Designing a minibinder for a sarcosine oxidase subunit gamma family protein

The target, a sarcosine oxidase subunit gamma family protein from Pseudomonadota: MPEQILTVLPAATRLSLRGGSEVVDAADAAFGLTLPRAACRASTAGDRAALWLGPDEWLLVVPEGEETALVARLEAALANTPHAVVDISHRQVAFAISGPEAEAVLNTGCPLDLSPEAFPVGMCTRTILGKCQIVLWRTAPDTFRVEVWRSFAAYVRQFLHEAALEFHV

The starting binder: MSEIYRLAEEYYQLVEDNGISFEEELTDEQYELVFDFIDENPDGLKEVAAYYGFSEFESKKDAADFYHDLFSFLYQLMQ

The predicted pose of the binder on its target:
């Protein structure tokens, strides 16, 4: 079995941003990327990403070590606007799952239609994998990013490892 | 019957009474409340952790993080 189907991704700065349309309009410049307004879409610029997770919620992902500066910039930009910015960098771990079997492996525990038509590159959503919640994002035609709370990372890793074994016959 | 529902209800009452957020990191004072909850429910919570493959945690903080995350997840399912 190729061990490259499932990879633990490096640590990252992760912020949860909540608020209405006025929060998003003000956050673009401070974050350095136009946040997605369309449902279930991710936007990227270089190694920065913003994921729409709900009408008032975005996940912001950037390289490790930027959390303090980024929180400060966002709080300054949003000082007069109802909002929440929460550093969740330590709460989550990310995996990449890739290859021609990635959709099938995920579907052993994820109920979504993961075909490219239903879940194209750039789509992301909060969903279920087995017994826990994940954020699922298709980053390339054969690659998904899986964000999971650190407390469930071992469960997800083992689940996906075992599921991948079913497809290596 | 699993007592997980009763444990969840007790936890949600703790969360409501103390203004604990499922979205923000627990404060040190909030960790102490969750530690107390764990100490008061050792057998039931140990069984829940075992279902996820955890026989023990490396620290009380790790245990608290796990249970907080689990009950947050169950809360979302119940909405």
């Amino acid at each position: 079995m190729p061990e490259q189907i499932l990879t633990v991704l490096p640590a990252a700065t992760r912020l949860s941003l909540r608020g209405g349309s006025e929060v998003v309009d003000a956050a673009d410049a401070a974050f350095g990327l136009t946040l997605p307004r369309a449902a279930c879409r991710a936007s990227t610029a270089g190694d920065r990403a913003a994921l729409w997770l709900g009408p008032d919620e975005w996940l912001l992902v950037v390289p490790e070590g930027e959390e303090t500066a980024l929180v400060a910039r966002l709080e300054a930009a949003l000082a007069n606007t109802p909002h929440a910015v929460v550093d969740i960098s330590h709460r989550q771990v990310a995996f990449a799952i890739s290859g021609p079997e990635a959709e099938a492996v995920l579907n052993t525990g994820c109920p979504l239609d993961l075909s490219p038509e239903a879940f194209p590159v750039g789509m992301c959503t909060r969903t279920i994998l087995g017994k826990c919640q994940i954020v699922l994002w298709r980053t390339a035609p054969d690659t998904f990013r899986v964000e999971v709370w650190r407390s469930f990372a071992a469960y997800v890793r083992q689940f996906l490892h075992e599921a991948a074994l079913e497809f290596h016959v | 019957m699993s007592e997980i529902y009763r444990l969840a209800e007790e936890y949600y009452q703790l969360v409501e009474d103390n203004g604990i957020s499922f979205e923000e990191e627990l404060t040190d004072e909030q960790y102490e409340l969750v530690f107390d909850f764990i100490d008061e429910n050792p057998d039931g919570l140990k069984e829940v952790a075992a279902y996820y493959g955890f026989s023990e945690f490396e620290s009380k903080k790790d245990a608290a993080d796990f249970y907080h995350d689990l009950f947050s997840f169950l809360y979302q399912l119940m909405q």

All structures here are computed, so read every effect on binding as a prediction rather than a measurement.

1. Does changing the binder's leucine 70 to alanine and phenylalanine 71 to leucine strengthen its hold on the target? Yes, predicted binding strengthens. The starting design has no reliable docked position, whereas now Ala70, in helix 4, rests against the target's Phe152. Leu71 makes no lasting contact. A small side chain may let the helix approach the aromatic ring, though either replacement could be responsible. This variant becomes the reference, the best design so far, on which the next is built.

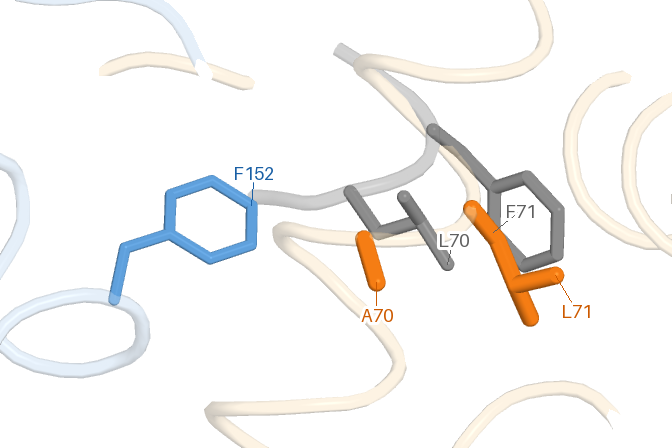
Leucine 70 to alanine and phenylalanine 71 to leucine beside the target's Phe152, with old side chains gray, new ones orange and target residues blue. In every panel, a dashed line is a polar contact in that particular model; some don't hold up in repeat predictions, and the text doesn't count them.

2. Does binding rise after changing glutamate 24 to aspartate, aspartate 62 to asparagine and phenylalanine 73 to histidine? No, it is predicted to fall sharply, and the binder no longer docks convincingly. In the reference, Glu24 lies against the target's Val86, Asp62 forms a salt bridge with its Arg150, and Phe73 covers its Ile128, Cys132 and Gln133. Shorter reach, lost charge or a more polar ring could each be costly. The reference stays.

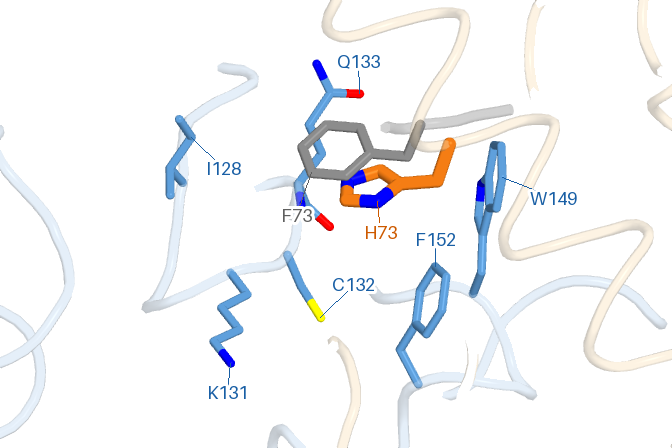
Phenylalanine 73 to histidine among the target's Ile128, Lys131, Cys132, Gln133, Trp149 and Phe152.

3. If serine 2 were changed to glutamate, phenylalanine 35 to tyrosine and aspartate 65 to glutamate, would the binder lose grip? No, its modeled grip would tighten. Positions 2 and 35 make no steady contact before or after. In helix 4, Asp65 pairs with the target's Arg150 and hydrogen bonds to its Ser151 through the backbone. The longer Glu65 gives up that hydrogen bond but reaches Arg91 as well as Arg150. Extra reach is a plausible, unisolated explanation, and all three replacements carry forward.

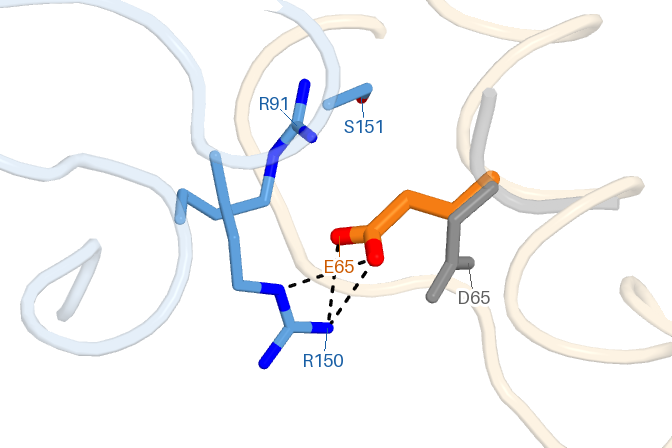
Aspartate 65 to glutamate near the target's Arg91, Arg150 and Ser151.

4. Does changing phenylalanine 66 to leucine strengthen the binder's hold? No, predicted binding gets much weaker. Phe66, in helix 4, leans on the target's Ser151, and Leu66 touches both Ser151 and Arg150. Although other contacts also appear, the binder's loop residues Phe22 and Glu23 lose their backbone hydrogen bonds to the target's Arg91. The ring may help seat the binder so that this distant loop can engage. Phe66 is kept.

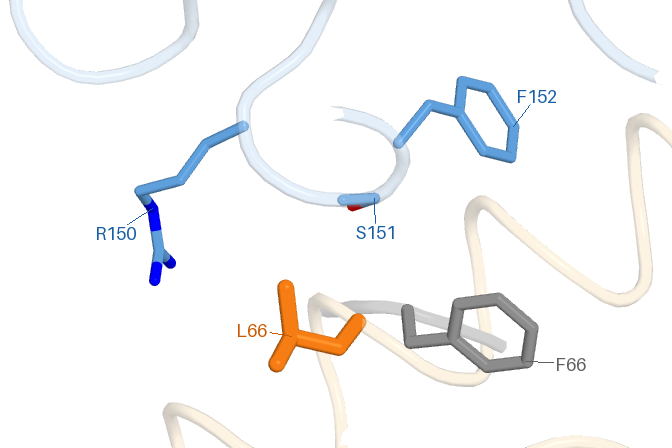
Phenylalanine 66 to leucine near the target's Arg150, Ser151 and Phe152.

5. Determine whether binding rises after changing glutamate 23 to glycine and aspartate 69 to histidine. It is predicted to fall steeply, with no dependable docking left. Glu23 forms a salt bridge with the target's Arg18, despite lying near its like-charged Glu57. Asp69, in helix 4, pairs with the target's Arg91, hydrogen bonds to Ser151 and nestles against Trp149 and Phe152. Removing both acids probably deprives the arginines of partners, and glycine may also loosen the loop. Neither replacement is kept.

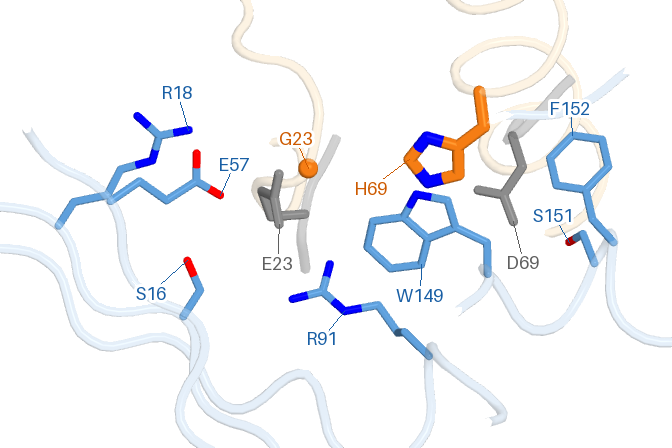
Aspartate 69 to histidine and glutamate 23 to glycine, with the target's Ser16, Arg18, Glu57, Arg91, Trp149, Ser151 and Phe152.

6. Would a variant changing phenylalanine 54 to glutamine, aspartate 69 to glutamine and phenylalanine 73 to arginine lose grip? Yes, its predicted grip would loosen greatly, leaving its placement uncertain. The loop residue Phe54 normally lies across the target's Ala154 and Tyr155, and Phe73 against its Ile128 and Cys132. Polar side chains likely suit these greasy surfaces poorly, while neutral Gln69 cannot form a salt bridge with the target's Arg91. The causes cannot be separated, and the reference stands.

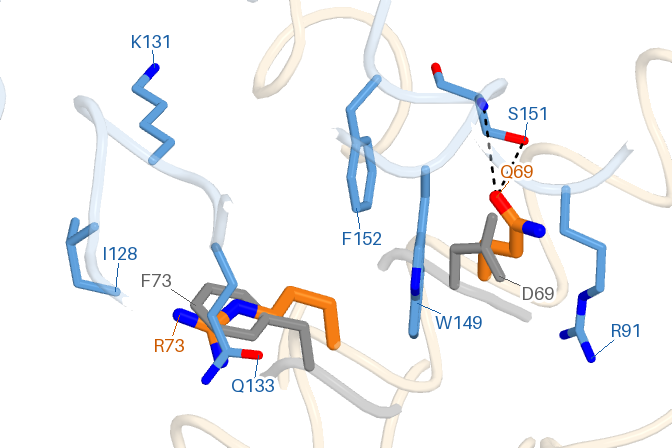
Aspartate 69 to glutamine and phenylalanine 73 to arginine, with the target's Arg91, Ile128, Lys131, Gln133, Trp149, Ser151 and Phe152.

7. Does changing tyrosine 52 to alanine, phenylalanine 54 to isoleucine and phenylalanine 66 to alanine strengthen the hold? No, binding is predicted to be far weaker, and no trustworthy docking emerges. Tyr52, in helix 3, hydrogen bonds to the backbone of the target's Lys131 and presses against Lys131 and Phe152. Alanine can supply neither the hydroxyl nor the bulk. With the binder's rings at 54 and 66 also gone, much of the fit presumably disappears. The variant is dropped.

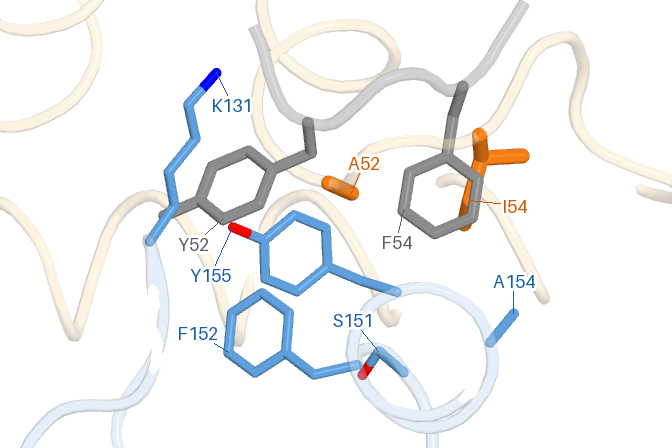
Tyrosine 52 to alanine and phenylalanine 54 to isoleucine, laid onto the earlier design's pose, with the target's Lys131, Ser151, Phe152, Ala154 and Tyr155.

8. Does binding rise after changing phenylalanine 73 to methionine? Yes, it rises in the prediction. Met73 keeps the target's Cys132 and Gln133 as neighbors but trades Ile128 for Trp149 and Phe152. The binder's Ser72 also meets Trp149, its Tyr52 reaches Tyr155, and its Glu25 shifts from Arg91 to His90. A flexible, sulfur-containing chain seems to fit against the target's aromatic rings better than a rigid ring does. This variant is the new reference.

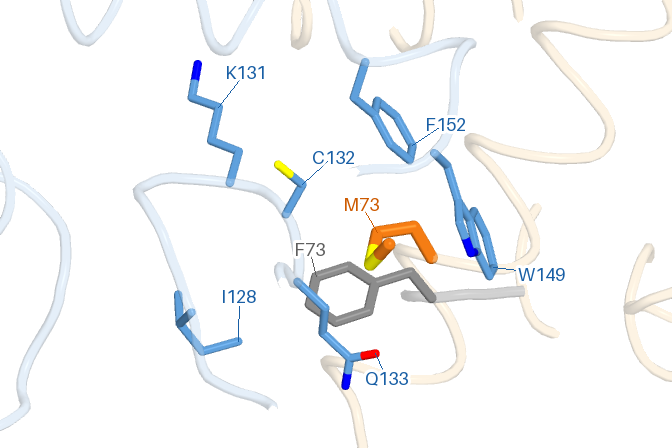
Phenylalanine 73 to methionine among the target's Ile128, Lys131, Cys132, Gln133, Trp149 and Phe152.

9. If arginine 6 became lysine, glutamate 58 aspartate and methionine 73 phenylalanine, would the binder lose grip? Yes, its computed grip would loosen greatly. Positions 6 and 58 have no regular contact with the target. Phe73 turns toward the target's Ile128 and Lys131 and leaves Trp149 and Phe152, while the binder's Ser72 loses Trp149 too. This largely undoes the previous gain in packing, though the other replacements may contribute. The reference is unchanged.

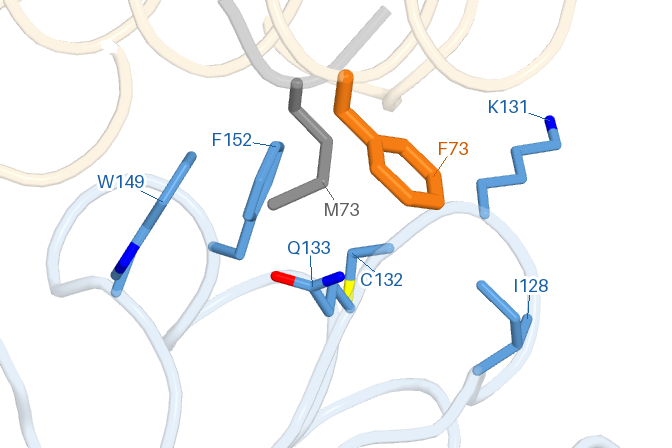
Methionine 73 to phenylalanine, with the target's Ile128, Lys131, Cys132, Gln133, Trp149 and Phe152.

10. Does changing phenylalanine 57 to glutamine and methionine 73 to phenylalanine strengthen the hold? No, modeled binding gets much weaker. Phe73 reaches the target's Phe152 this time but still misses Trp149, and the binder's Ala70 and Ser72 lose their contacts with those rings. The binder's loop position 57 stays clear of the target, so any cost there would be indirect, perhaps through the fold. Both replacements are discarded.

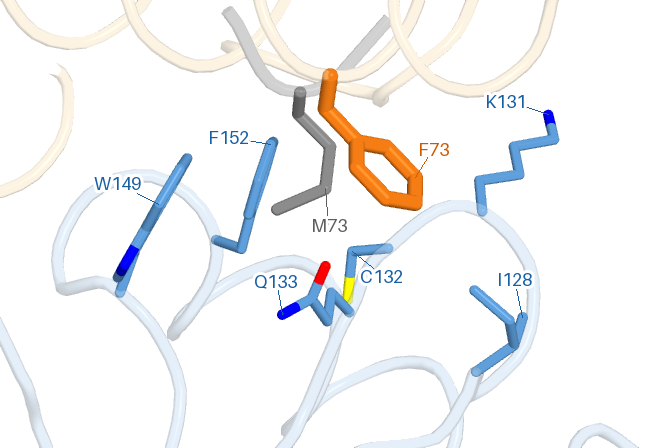
Methionine 73 to phenylalanine beside the target's Ile128, Lys131, Cys132, Gln133, Trp149 and Phe152.

11. Determine whether binding rises after changing glutamate 58 to aspartate and methionine 73 to phenylalanine. It is predicted to fall. Phe73 again gives up the target's Trp149 and Phe152 for Ile128, and Asp58 makes no steady contact. The drop is smaller than in variant 9, which differs only by having Lys6, a gap the contacts do not readily explain. The reference stays.

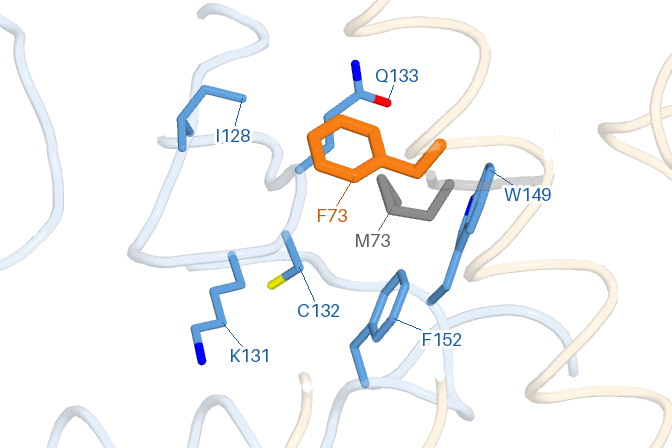
Methionine 73 to phenylalanine near the target's Ile128, Lys131, Cys132, Gln133, Trp149 and Phe152.

12. Would a variant changing methionine 73 to phenylalanine and leucine 77 to glutamine lose grip? Yes, its predicted grip would loosen a great deal. Positions 72 and 73 once more part from the target's Trp149. Leu77, farther along helix 4, grazes the target's Ile128, Lys131, Cys132 and Gln133, whereas Gln77 brushes only Ile128. Poorer nonpolar cover at this edge may add to the cost of losing methionine. Neither replacement carries forward.

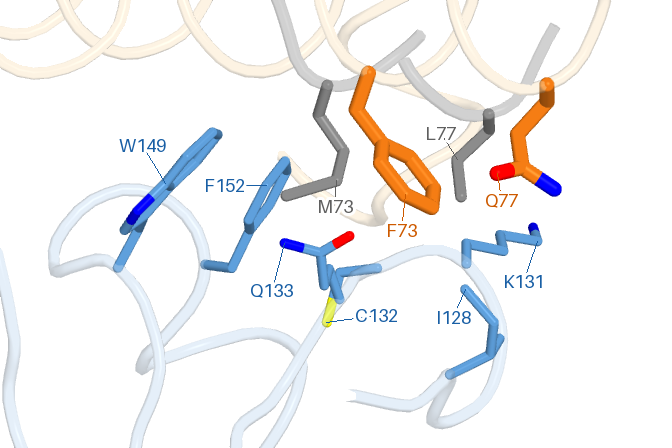
Methionine 73 to phenylalanine and leucine 77 to glutamine, with the target's Ile128, Lys131, Cys132, Gln133, Trp149 and Phe152.

13. Does changing glutamate 65 to tyrosine, serine 72 to alanine and leucine 77 to tyrosine strengthen the hold? No, predicted binding weakens. Tyr65 hydrogen bonds to the target's Arg91 and Arg150 but cannot reproduce Glu65's salt bridge with Arg150. Ala72 still meets the target's Trp149, and Tyr77 only skims the surface. The binder's Tyr52 also loses its hydrogen bond to the target's Lys131 backbone. Either that loss or the missing charge could matter, and the reference stands.

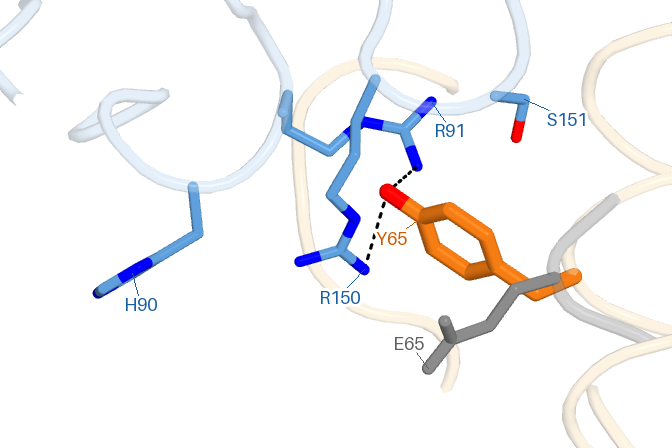
Glutamate 65 to tyrosine near the target's His90, Arg91, Arg150 and Ser151.

14. Does binding rise after changing glutamate 24 to histidine, tyrosine 52 to tryptophan and aspartate 69 to glutamine? No, it is computed to fall. His24 sits more firmly on the target's Val86, and Trp52 keeps the hydrogen bond to the Lys131 backbone but no longer lies against that residue. Gln69 still hydrogen bonds to the target's Ser151, yet loses the Arg91 salt bridge and contact with Phe152. The lost charge is a likely, though unproven, cause. The variant is set aside.

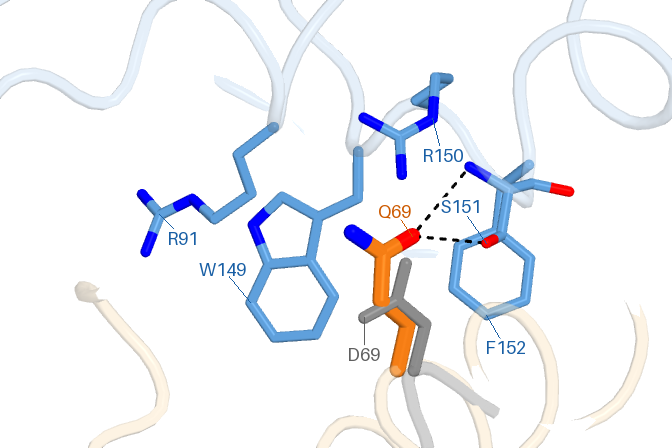
Aspartate 69 to glutamine with the target's Arg91, Trp149, Arg150, Ser151 and Phe152.

15. If serine 55 were changed to proline, would the binder lose grip? No, its predicted grip would stay about the same. Neither residue at this loop position makes lasting contact with the target, and the loop apparently tolerates proline's stiffer backbone. Contacts shuffle around the binder's residues 23 to 25 without evident benefit, so Ser55 remains.

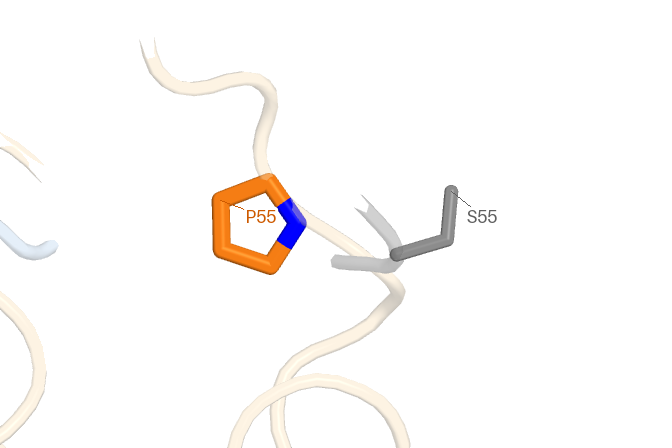
Serine 55 to proline, with the old binder laid onto the new pose and no target residue close enough to draw.

16. Does changing phenylalanine 22 to histidine, glutamate 23 to aspartate and tyrosine 51 to serine strengthen the hold? No, modeled binding gets weaker. His22 preserves the backbone hydrogen bond to the target's Arg91. The shorter Asp23, however, loses the salt bridge with the target's Arg18 and the hydrogen bond to its Ser16. In helix 3, Ser51 hydrogen bonds to the target's Lys131 but lacks the ring that lay along it. Reach at 23 and bulk at 51 may both count. The reference stays.

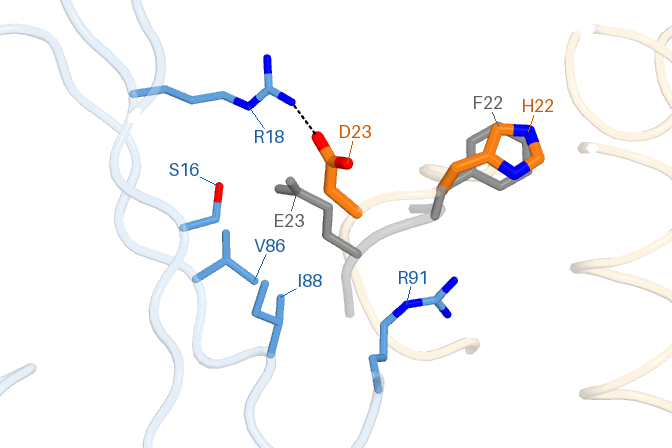
Glutamate 23 to aspartate and phenylalanine 22 to histidine, with the target's Ser16, Arg18, Val86, Ile88 and Arg91.

17. Determine whether binding rises after changing leucine 77 to glutamine. It is predicted to fall. Gln77 gains a hydrogen bond to the backbone of the target's Lys131, but the binder's Tyr52 loses its own bond to that backbone, and Ser72 leaves the target's Trp149. The new polar group may be displacing an existing partner. Leu77 is kept.

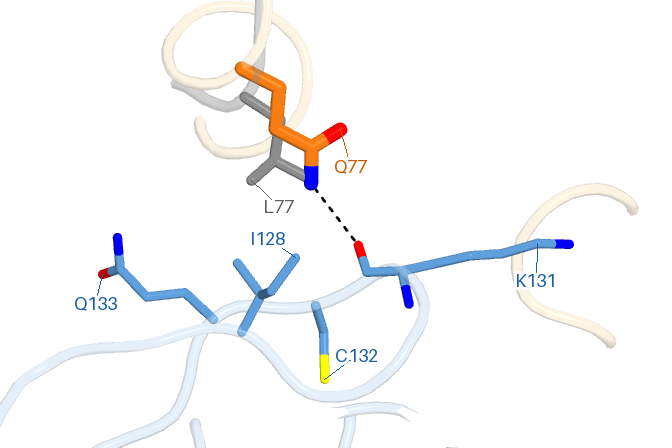
Leucine 77 to glutamine near the target's Ile128, Lys131, Cys132 and Gln133.

The best design overall is variant 8, carrying Glu2, Tyr35, Glu65, Ala70, Leu71 and Met73. It docks with confidence and is predicted to bind far better than the start.

Its sequence: MEEIYRLAEEYYQLVEDNGISFEEELTDEQYELVYDFIDENPDGLKEVAAYYGFSEFESKKDAAEFYHDALSMLYQLMQ

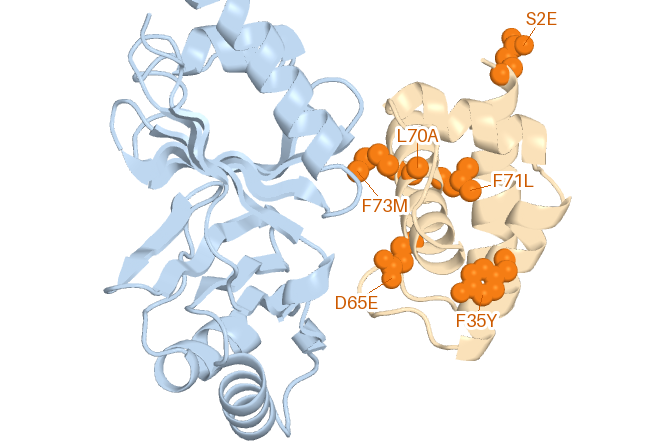
The whole final complex, with the target pale blue, the binder pale orange and side chains that differ from the start as orange spheres.

The predictions favor a binder whose helix 4 combines acidic and snug nonpolar side chains. Glu65 and Asp69 pair with the target's Arg150 and Arg91, while small Ala70 and Ser72 and flexible Met73 fit against its Trp149 and Phe152. Met73, Phe66 and Leu77 have the most direct support, each having been compared alone with an alternative.

Around this helix, the models favor aromatic Tyr51, Tyr52 and Phe54 against the target's Lys131, Phe152, Tyr155 and Ala154. They also favor a loop that offers the Phe22 backbone to the target's Arg91 and a full-length acid, Glu23, to its Arg18, although these preferences rest on contacts and combined replacements. The changes to avoid, by these predictions, are neutralizing the acids at 23, 65 and 69, shrinking the interface rings, putting a ring back at 73, and placing glutamine at 77, where a new hydrogen bond comes at the expense of an existing one.